The target is a bacterial carboxymuconolactone decarboxylase-like domain-containing protein: MSTLSPSTTTAPDGYAPTPAFQDGLRVRTEVLGPGHVQRALDAAQAQGDTSLQQLVTEFAWGTVWTRPALDRKQRSLATVSMLVALNRPQELAGHLRGALANGVTPEELRELMVHSAVYCGFPAALDASRKLTEVLEAAAHEQGGASGAA

The starting binder is a nanobody (VHH): EVQLVESGGGLVKPGGSLRLSCAASGFTSDNGIMAWFRQAPGKEREFVSAIIEEDIKLYADSVKGRFTISRDNAKNSLYLQMNSLRAEDTAVYYCAANDFEEQRDGGGLRYDYWGQGTLVTVSS

In silico complex, binder last:
Amino acid sequence: MSTLSPSTTTAPDGYAPTPAFQDGLRVRTEVLGPGHVQRALDAAQAQGDTSLQQLVTEFAWGTVWTRPALDRKQRSLATVSMLVALNRPQELAGHLRGALANGVTPEELRELMVHSAVYCGFPAALDASRKLTEVLEAAAHEQGGASGAA
Amino acid sequence: EVQLVESGGGLVKPGGSLRLSCAASGFTSDNGIMAWFRQAPGKEREFVSAIIEEDIKLYADSVKGRFTISRDNAKNSLYLQMNSLRAEDTAVYYCAANDFEEQRDGGGLRYDYWGQGTLVTVSS
Repeated sequence: MSTLSPSTTTAPDGYAPTPAFQDGLRVRTEVLGPGHVQRALDAAQAQGDTSLQQLVTEFAWGTVWTRPALDRKQRSLATVSMLVALNRPQELAGHLRGALANGVTPEELRELMVHSAVYCGFPAALDASRKLTEVLEAAAHEQGGASGAA
Repeated sequence: EVQLVESGGGLVKPGGSLRLSCAASGFTSDNGIMAWFRQAPGKEREFVSAIIEEDIKLYADSVKGRFTISRDNAKNSLYLQMNSLRAEDTAVYYCAANDFEEQRDGGGLRYDYWGQGTLVTVSS
């Protein structure tokens, strides 16, 4: 019996349920995880302005991430690479977790950091590699159930 | 079909040693996290140790210096060498694994596979 699914996200009040938003919410949840997505949507609602999260969900996730020419693993690798270059550690951590949750291995991500050093500089690549270790260490402590307090 | 089967539990006196084994089948552990958790009577299940890739080993503070985790990828097996055992180490020990290549449509990282547990009793 499949009752509560941690793979779902429920949009709070303030979001228009357009077809693109519904598709985006599903894809975003599948890639980044329901906890992460729920926190992002709730935070914008609490701030009283949901417009950027509406557009992120519709356009990035409902329109771009749904395109077939790159699969989710490939899109995650490309996104991580760009975030290394842009020095966006909060977004990087989320996408590292998303990559690992969707078929990218730690070995592949370590290799991506090596590759990125050539184009982004070694300090950026070293920072990203430390973030990956942090993400993996946090994951190793999780039990995946309702009792998992992080 | 993935299975994790623990063995090596038993009764031991304080200060003694045990070696737990976890045999994995249907699962390649090279690119995952494998871990030991334990649950004492009346308590929540708690983290004991994990091995990430081949090189990163993590330990709960309560077991550091006494327990050693290792993995044999050729045998697809995980081990926990437990030395200087104490009464507080009494628990059912569970092997758990996450296979990153099998993750699809993820809702976050999880240990997808759990063994049935093996009982360790530390008592005079």

The site centers on two helical stretches of the target, around Leu100 and Ala140, and the loops that follow them. The binder's CDR1 and CDR2 reach from target Thr105 and Pro106 across to Ala140, CDR3 covers target Leu100 and Ala101, and framework residues gather around target Gln143. Numbering is sequential along each chain and follows no antibody scheme. All structures and binding effects here are computed, with none measured in a laboratory.

## Variant 1: Q103N and L109F

Both mutations fall in CDR3. Binder Gln103 rests on target Ala101 and shares a backbone hydrogen bond with Gly103, while binder Leu109 contacts target Leu100, Ala101 and Ala139. The pair is predicted to be severely damaging, so the starting design remains the baseline. No reliable pose emerges to show which mutation is responsible, or why.

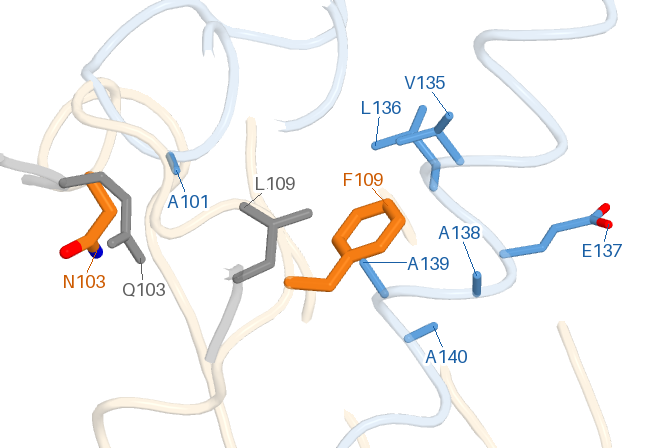
Q103N and L109F overlaid on the baseline pose near target Ala101 and Ala139, with old side chains gray, new ones orange and target residues blue. Throughout, dashed lines are the polar contacts of just the one model drawn; the description keeps to bonds found in a majority of the models.

## Variant 2: L58F

In CDR2, Leu58 touches target Glu137. Replacing it with phenylalanine is predicted to be advantageous, and L58F enters the baseline. The ring lies against target Thr133, Leu136, Glu137 and Ala140, probably because its broad face can span neighboring helical turns. Binder Asp55 also gains a salt bridge to target Arg110, and binder Ile56 settles against that arginine, although binder Ile33 loses target Ala139.

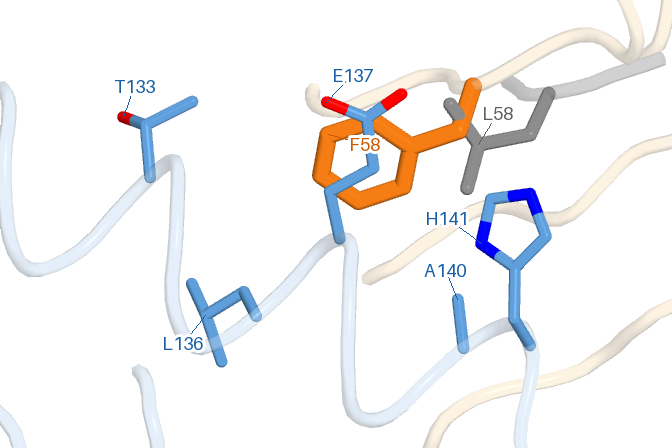
L58F beside target Thr133, Leu136, Glu137 and Ala140.

## Variant 3: F58V and Y111F

Binder Phe58, on that helical patch, becomes valine. In CDR3, Tyr111, which contacts target Ala140 and Glu142 and hydrogen-bonds to the Ala140 backbone, becomes phenylalanine. This variant is predicted to be strongly damaging and is dropped. With no trustworthy pose, any reason is tentative: valine may cover too little of the helix, and phenylalanine lacks tyrosine's hydrogen-bonding hydroxyl.

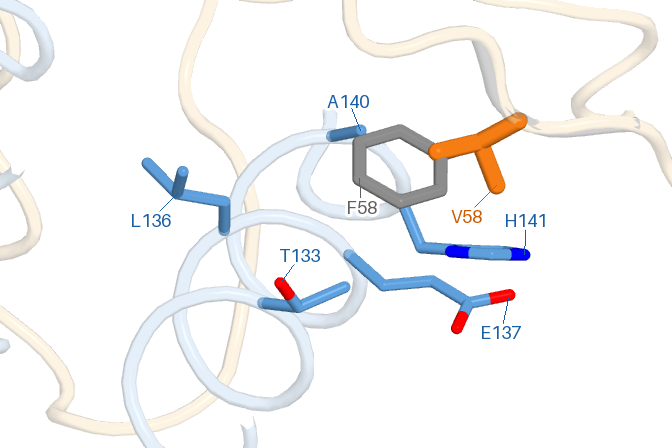
F58V overlaid on the baseline pose near target Thr133, Leu136 and Glu137.

## Variant 4: E53L and L109F

Glu53 in CDR2 forms a salt bridge with target Arg110 but sits near the like-charged Glu107. Binder Leu109 lies on target Leu100, Ala101 and Ala139. Together the mutations are predicted to be advantageous, and both are carried forward.

The new Leu53 contacts target Pro106 and Glu107. Binder Phe109 keeps leucine's contacts and extends its packing to target Arg97 and Glu142, while binder Asn31 gains a hydrogen bond to the target's Glu107 backbone. Relief of charge repulsion or wider packing could explain the gain. L109F also appeared in variant 1, so a pair's result need not describe each member.

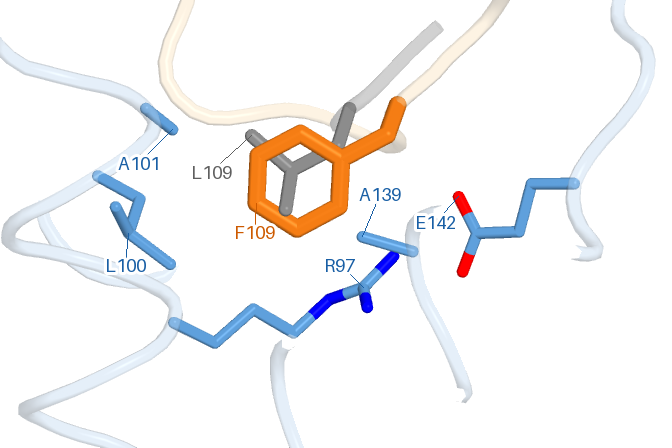
L109F among target Arg97, Leu100, Ala101, Ala139 and Glu142.

## Variant 5: D105Y

Asp105 in CDR3 only grazes target Glu30 and Ala101. Tyrosine is predicted to be tolerated, with no clear change, and the baseline stands. The ring merely brushes target Glu30, Arg72 and Asn102, suggesting that extra bulk adds little without a surface to settle on.

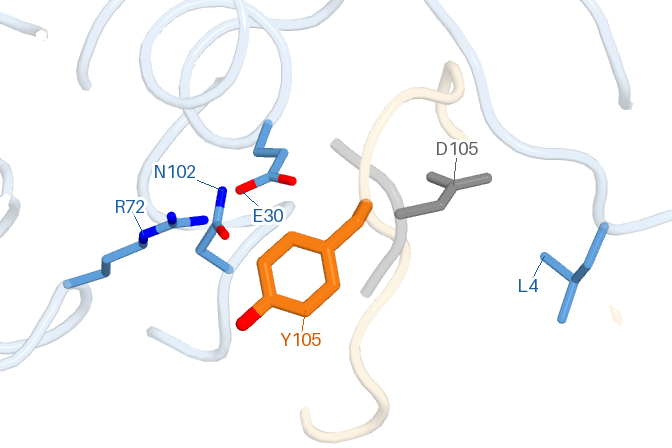
D105Y near target Glu30, Arg72 and Asn102.

## Variant 6: L53Y and F109R

Binder Leu53 contacts target Pro106 and Glu107, and binder Phe109 spans the patch around target Leu100 and Ala139. Mutating them to tyrosine and arginine is predicted to be severely damaging, and neither is kept.

Tyr53 retains leucine's partners, but binder Arg109 lies only against target Ala139 and Gln143. The pose shifts, costing hydrogen bonds from binder Asn31 and Arg45. A positive charge may be unwelcome on a largely nonpolar patch beside target Arg97, though the tyrosine's bulk could also contribute.

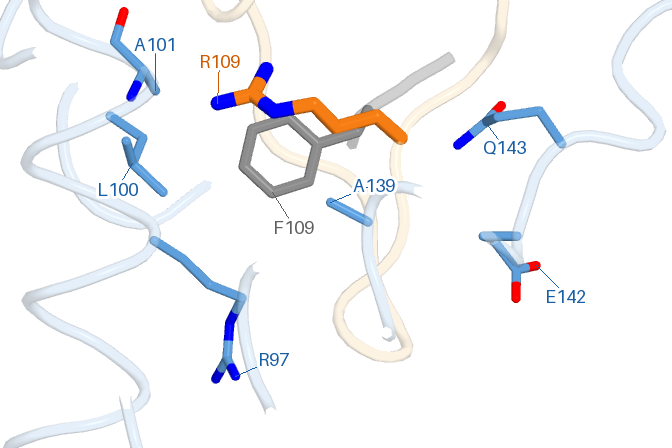
F109R with target Arg97, Leu100, Ala139 and Gln143.

## Variant 7: D55L

Asp55 in CDR2 makes a salt bridge with target Arg110. Leucine here is predicted to be damaging, so aspartate stays. The new side chain finds no stable target contact, and the likely cost is a charge pair lost with nothing to replace it.

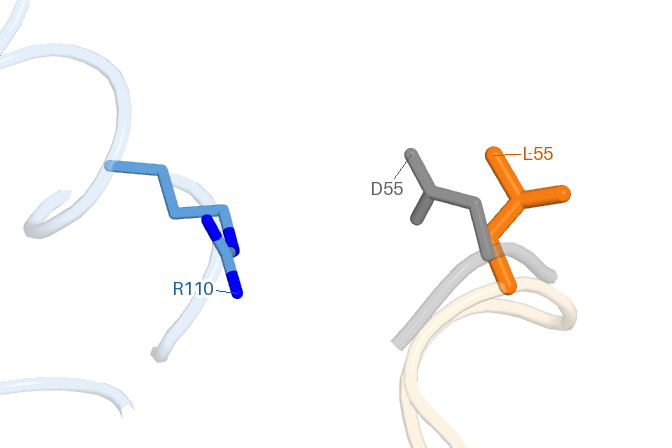
D55L beside target Arg110.

## Variant 8: I33W and L53W

Tryptophans replace CDR1's Ile33, which lies on target Ala139 and Ala140, and CDR2's Leu53, on target Pro106 and Glu107. The combination is predicted to be strongly damaging, and the baseline is unchanged.

Trp33 adds target Leu136, and Trp53 contacts target Thr105 and Pro106. However, binder Asn31 loses its hold on target Thr105 and Glu107, and binder Asp55 loses its salt bridge. One or both large rings may push their neighbors out of place.

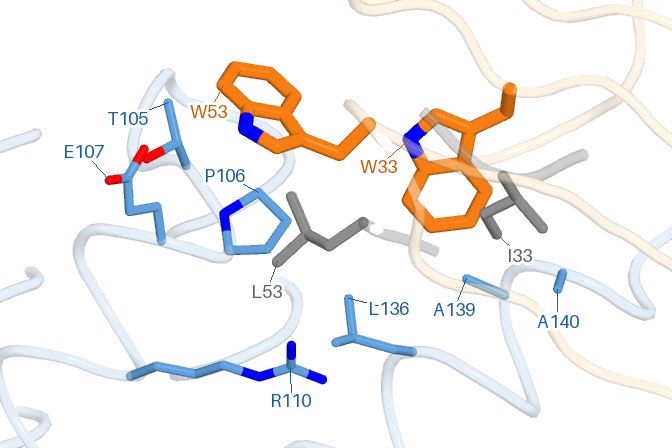
I33W and L53W with target Thr105, Pro106, Leu136, Ala139 and Ala140.

## Variant 9: R110L

The binder's own Arg110, in CDR3, skims target Glu142, Gln143 and Gly144. Its mutation to leucine is predicted to be damaging and is set aside. Leucine lightly touches target Leu4, Gln143 and Gly144. CDR3 gains hydrogen bonds elsewhere, but binder Leu53 loses target Pro106 and binder Glu101 loses target Thr105. The local contacts explain little, so the effect may be indirect.

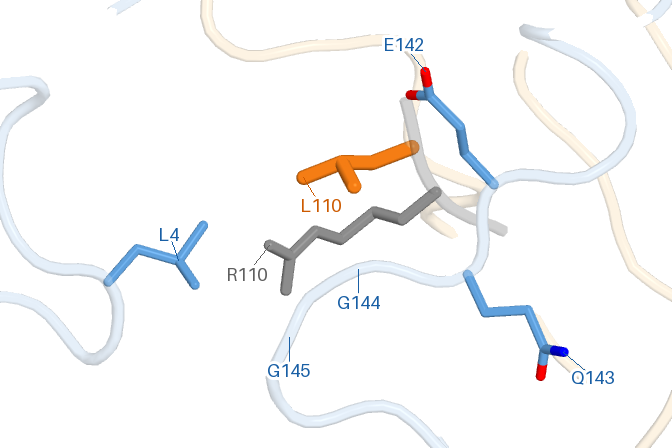
Binder R110L near target Leu4, Glu142, Gln143 and Gly144.

## Variant 10: F58H and E101Y

Binder Phe58 covers the target helix from Thr133 to Ala140, while Glu101 in CDR3 rests on target Thr105. These mutations are predicted to be damaging together, and the baseline holds.

His58 contacts target Glu137 and hydrogen-bonds to His141, and Tyr101 hydrogen-bonds to target Glu107. The new bonds may not repay the reduced helix coverage and the contacts lost by binder Asn31 and Ile52. Polar groups give up bonds to water on binding, which often limits their net benefit.

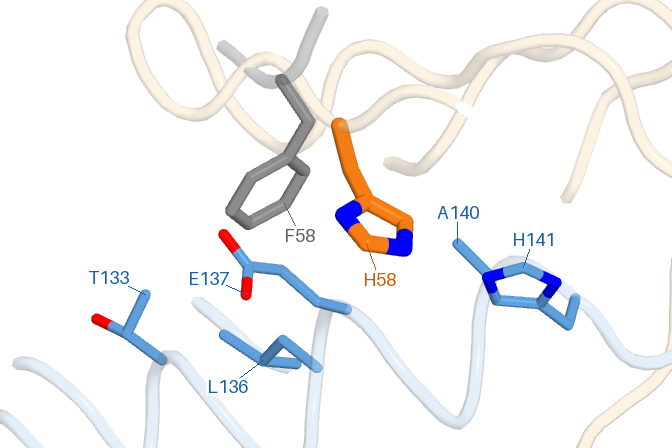
F58H beside target Thr133, Leu136, Glu137 and His141.

## Variant 11: I52V and Q103N

Each side chain shortens by one carbon. Ile52 in CDR2 contacts target Pro106 and Leu136, while binder Gln103 now only brushes target Leu100, Ala101 and Asn102. The pair is predicted to be advantageous, and both mutations join the baseline.

Val52 keeps only target Pro106, and Asn103 grazes target Leu100 and Ala101, so the contacts do not explain the gain. The baseline now includes both mutations from variant 1, which suggests that their effect depends on the surrounding sequence.

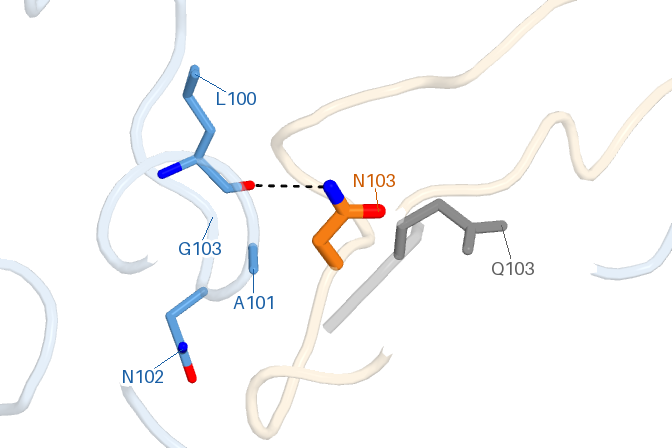
Q103N near target Leu100, Ala101, Asn102 and Gly103.

## Variant 12: G106L and R110T

In CDR3, Gly106 lies loosely against the target around Glu30 and Ala101, and binder Arg110 rests on target Gly144. The variant is predicted to be damaging and goes no further. Leu106 meets target Ser7 and Glu30, while Thr110 only skims target Gly144 and Gly145. The loop may need glycine's flexibility or, as variant 9 suggests, the arginine.

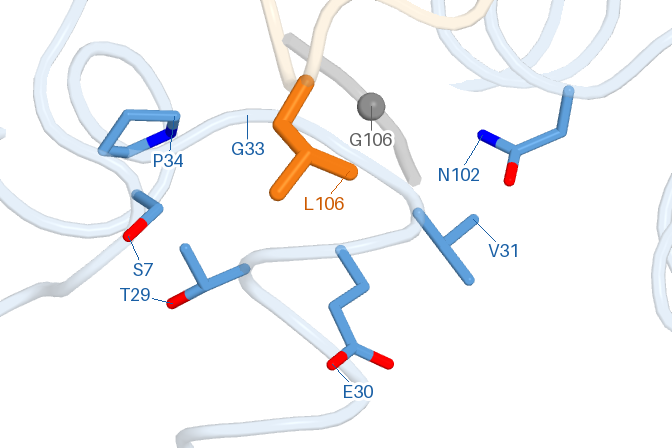
G106L with target Ser7, Thr29, Glu30 and Pro34.

## Variant 13: F109N

Binder Phe109 contacts target Arg97, Leu100, Ala101, Ala139 and Glu142, with a backbone hydrogen bond to the last. Asparagine is predicted to be tolerated, making no real difference, and the baseline keeps phenylalanine. The smaller side chain touches the same residues only faintly, so the ring's extensive packing seems to contribute less than its appearance suggests.

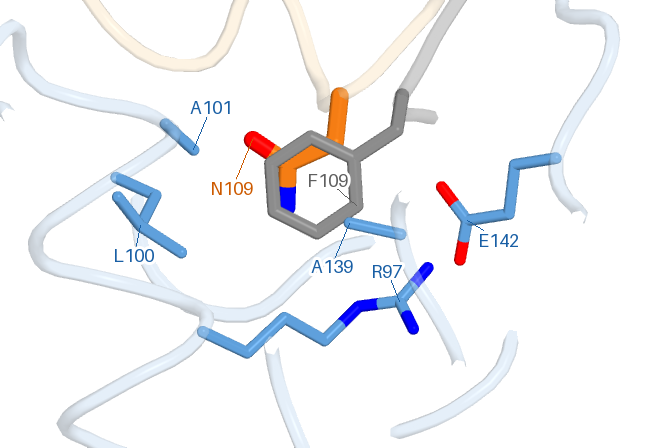
F109N among target Arg97, Leu100, Ala101, Ala139 and Glu142.

## Variant 14: N98L

Asn98 in CDR3 has no lasting contact with the target. N98L is predicted to be tolerated but neutral, and is not adopted. Leucine just reaches target Ala139. Binder Val52 gains target Leu136, while binder Phe47, Leu53 and Tyr111 lose some packing, changes that may roughly cancel.

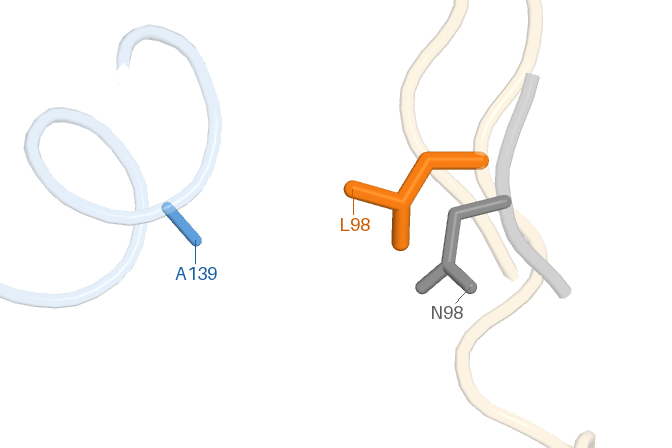
N98L near target Ala139.

## Variant 15: F109H

Histidine replaces binder Phe109, whose ring bridges the target helices bearing Leu100 and Ala139. The mutation is predicted to be tolerated, leaving modelled binding about level, and Phe109 stays. His109 packs against only target Arg97 and Ala139, further evidence that full coverage of this patch is dispensable.

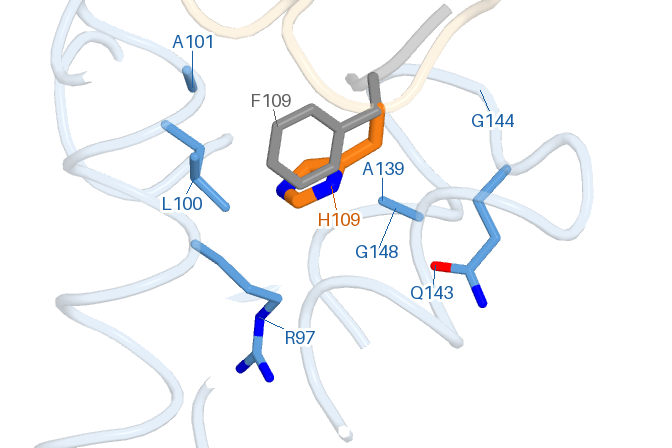
F109H with target Arg97, Leu100, Ala101 and Ala139.

## Variant 16: F58K and F109H

The same F109H mutation now accompanies lysine in place of binder Phe58, which lies on target Thr133, Leu136 and Glu137. This pairing is predicted to be severely damaging and is discarded. No dependable pose is available. Since F109H alone is neutral on this baseline, F58K is the likelier cause, perhaps because a flexible, charged chain cannot replace the ring's flat nonpolar face.

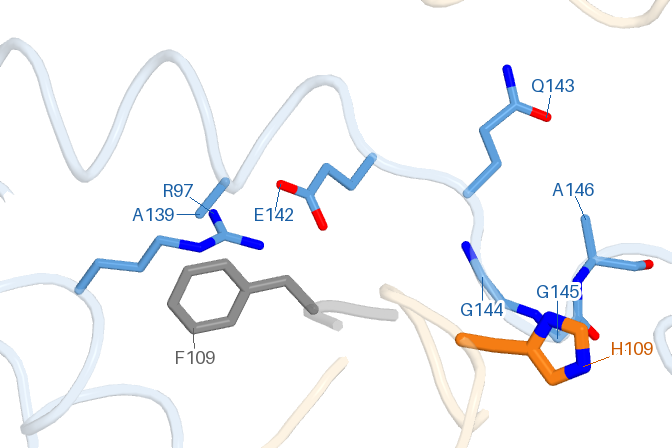
F109H overlaid on the baseline pose near target Arg97, Ala139 and Glu142.

## Variant 17: L53V and F100H

Binder Leu53 touches target Pro106 and Glu107, and Phe100 in CDR3 lies on target Leu100 and Pro106. The double mutation is predicted to be damaging, leaving the baseline in place. Val53 retains only target Glu107, His100 moves to target Thr105, and binder Ile33 and Phe109 lose some packing. Both mutated residues leave target Pro106, so reduced nonpolar contact is a plausible cause, though their shares cannot be separated.

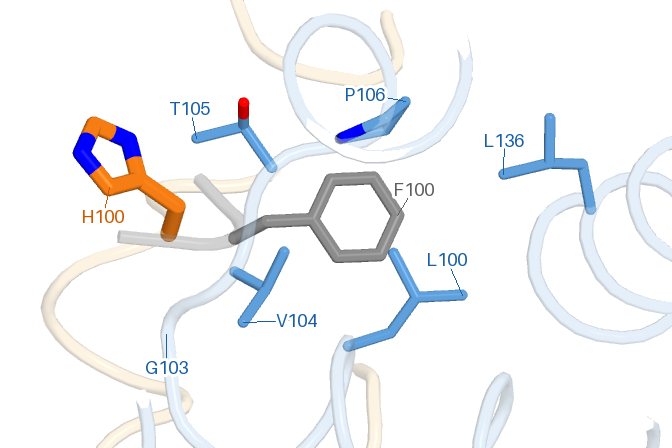
F100H near target Leu100, Thr105, Pro106 and Leu136.

## The resulting design

The best design overall carries I52V, E53L, L58F, Q103N and L109F: EVQLVESGGGLVKPGGSLRLSCAASGFTSDNGIMAWFRQAPGKEREFVSAIVLEDIKFYADSVKGRFTISRDNAKNSLYLQMNSLRAEDTAVYYCAANDFEENRDGGGFRYDYWGQGTLVTVSS

It is predicted to bind far better than the starting nanobody, with moderate confidence in the modelled interface.

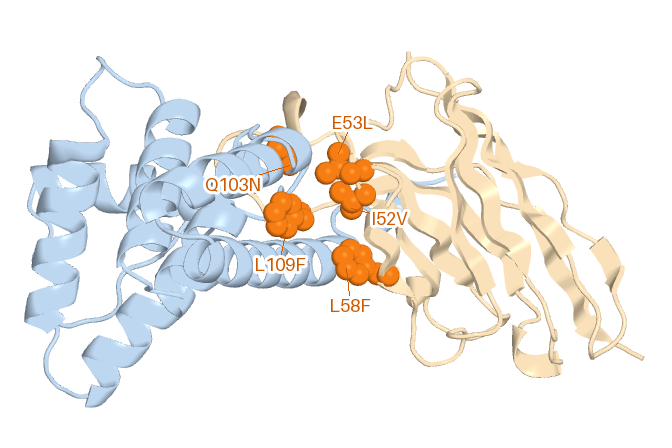
The whole final complex, with the target pale blue, the binder pale orange and side chains that differ from the start as orange spheres.

## What the predictions favor

The clearest preferences lie in the binder's CDR2: phenylalanine at 58 against the target helix around Leu136, and aspartate at 55 opposite target Arg110. Each is supported by a single mutation. Paired mutations give weaker support for the nonpolar Val52, Leu53 and Phe100 around target Pro106, and for binder Tyr111 bonding to the target's Ala140 backbone. Framework Phe37, Arg45 and Phe47 hold the target stretch from Ala140 to Gln143, though alternatives there are untested.

In CDR3, the predictions favor keeping Arg110 despite its sparse contacts, and possibly Asn103 and Gly106. Position 109 accepts phenylalanine, histidine or asparagine, while positions 98 and 105 tolerate leucine and tyrosine, respectively, without benefit.

The predictions argue against removing the binder's Asp55 salt bridge and, on evidence from pairs, against small or polar residues at 58, large rings at 33 and 53, and arginine at 109. Overall they favor nonpolar side chains sized to fit around target Pro106 and Leu136 while leaving the neighboring charge pair intact.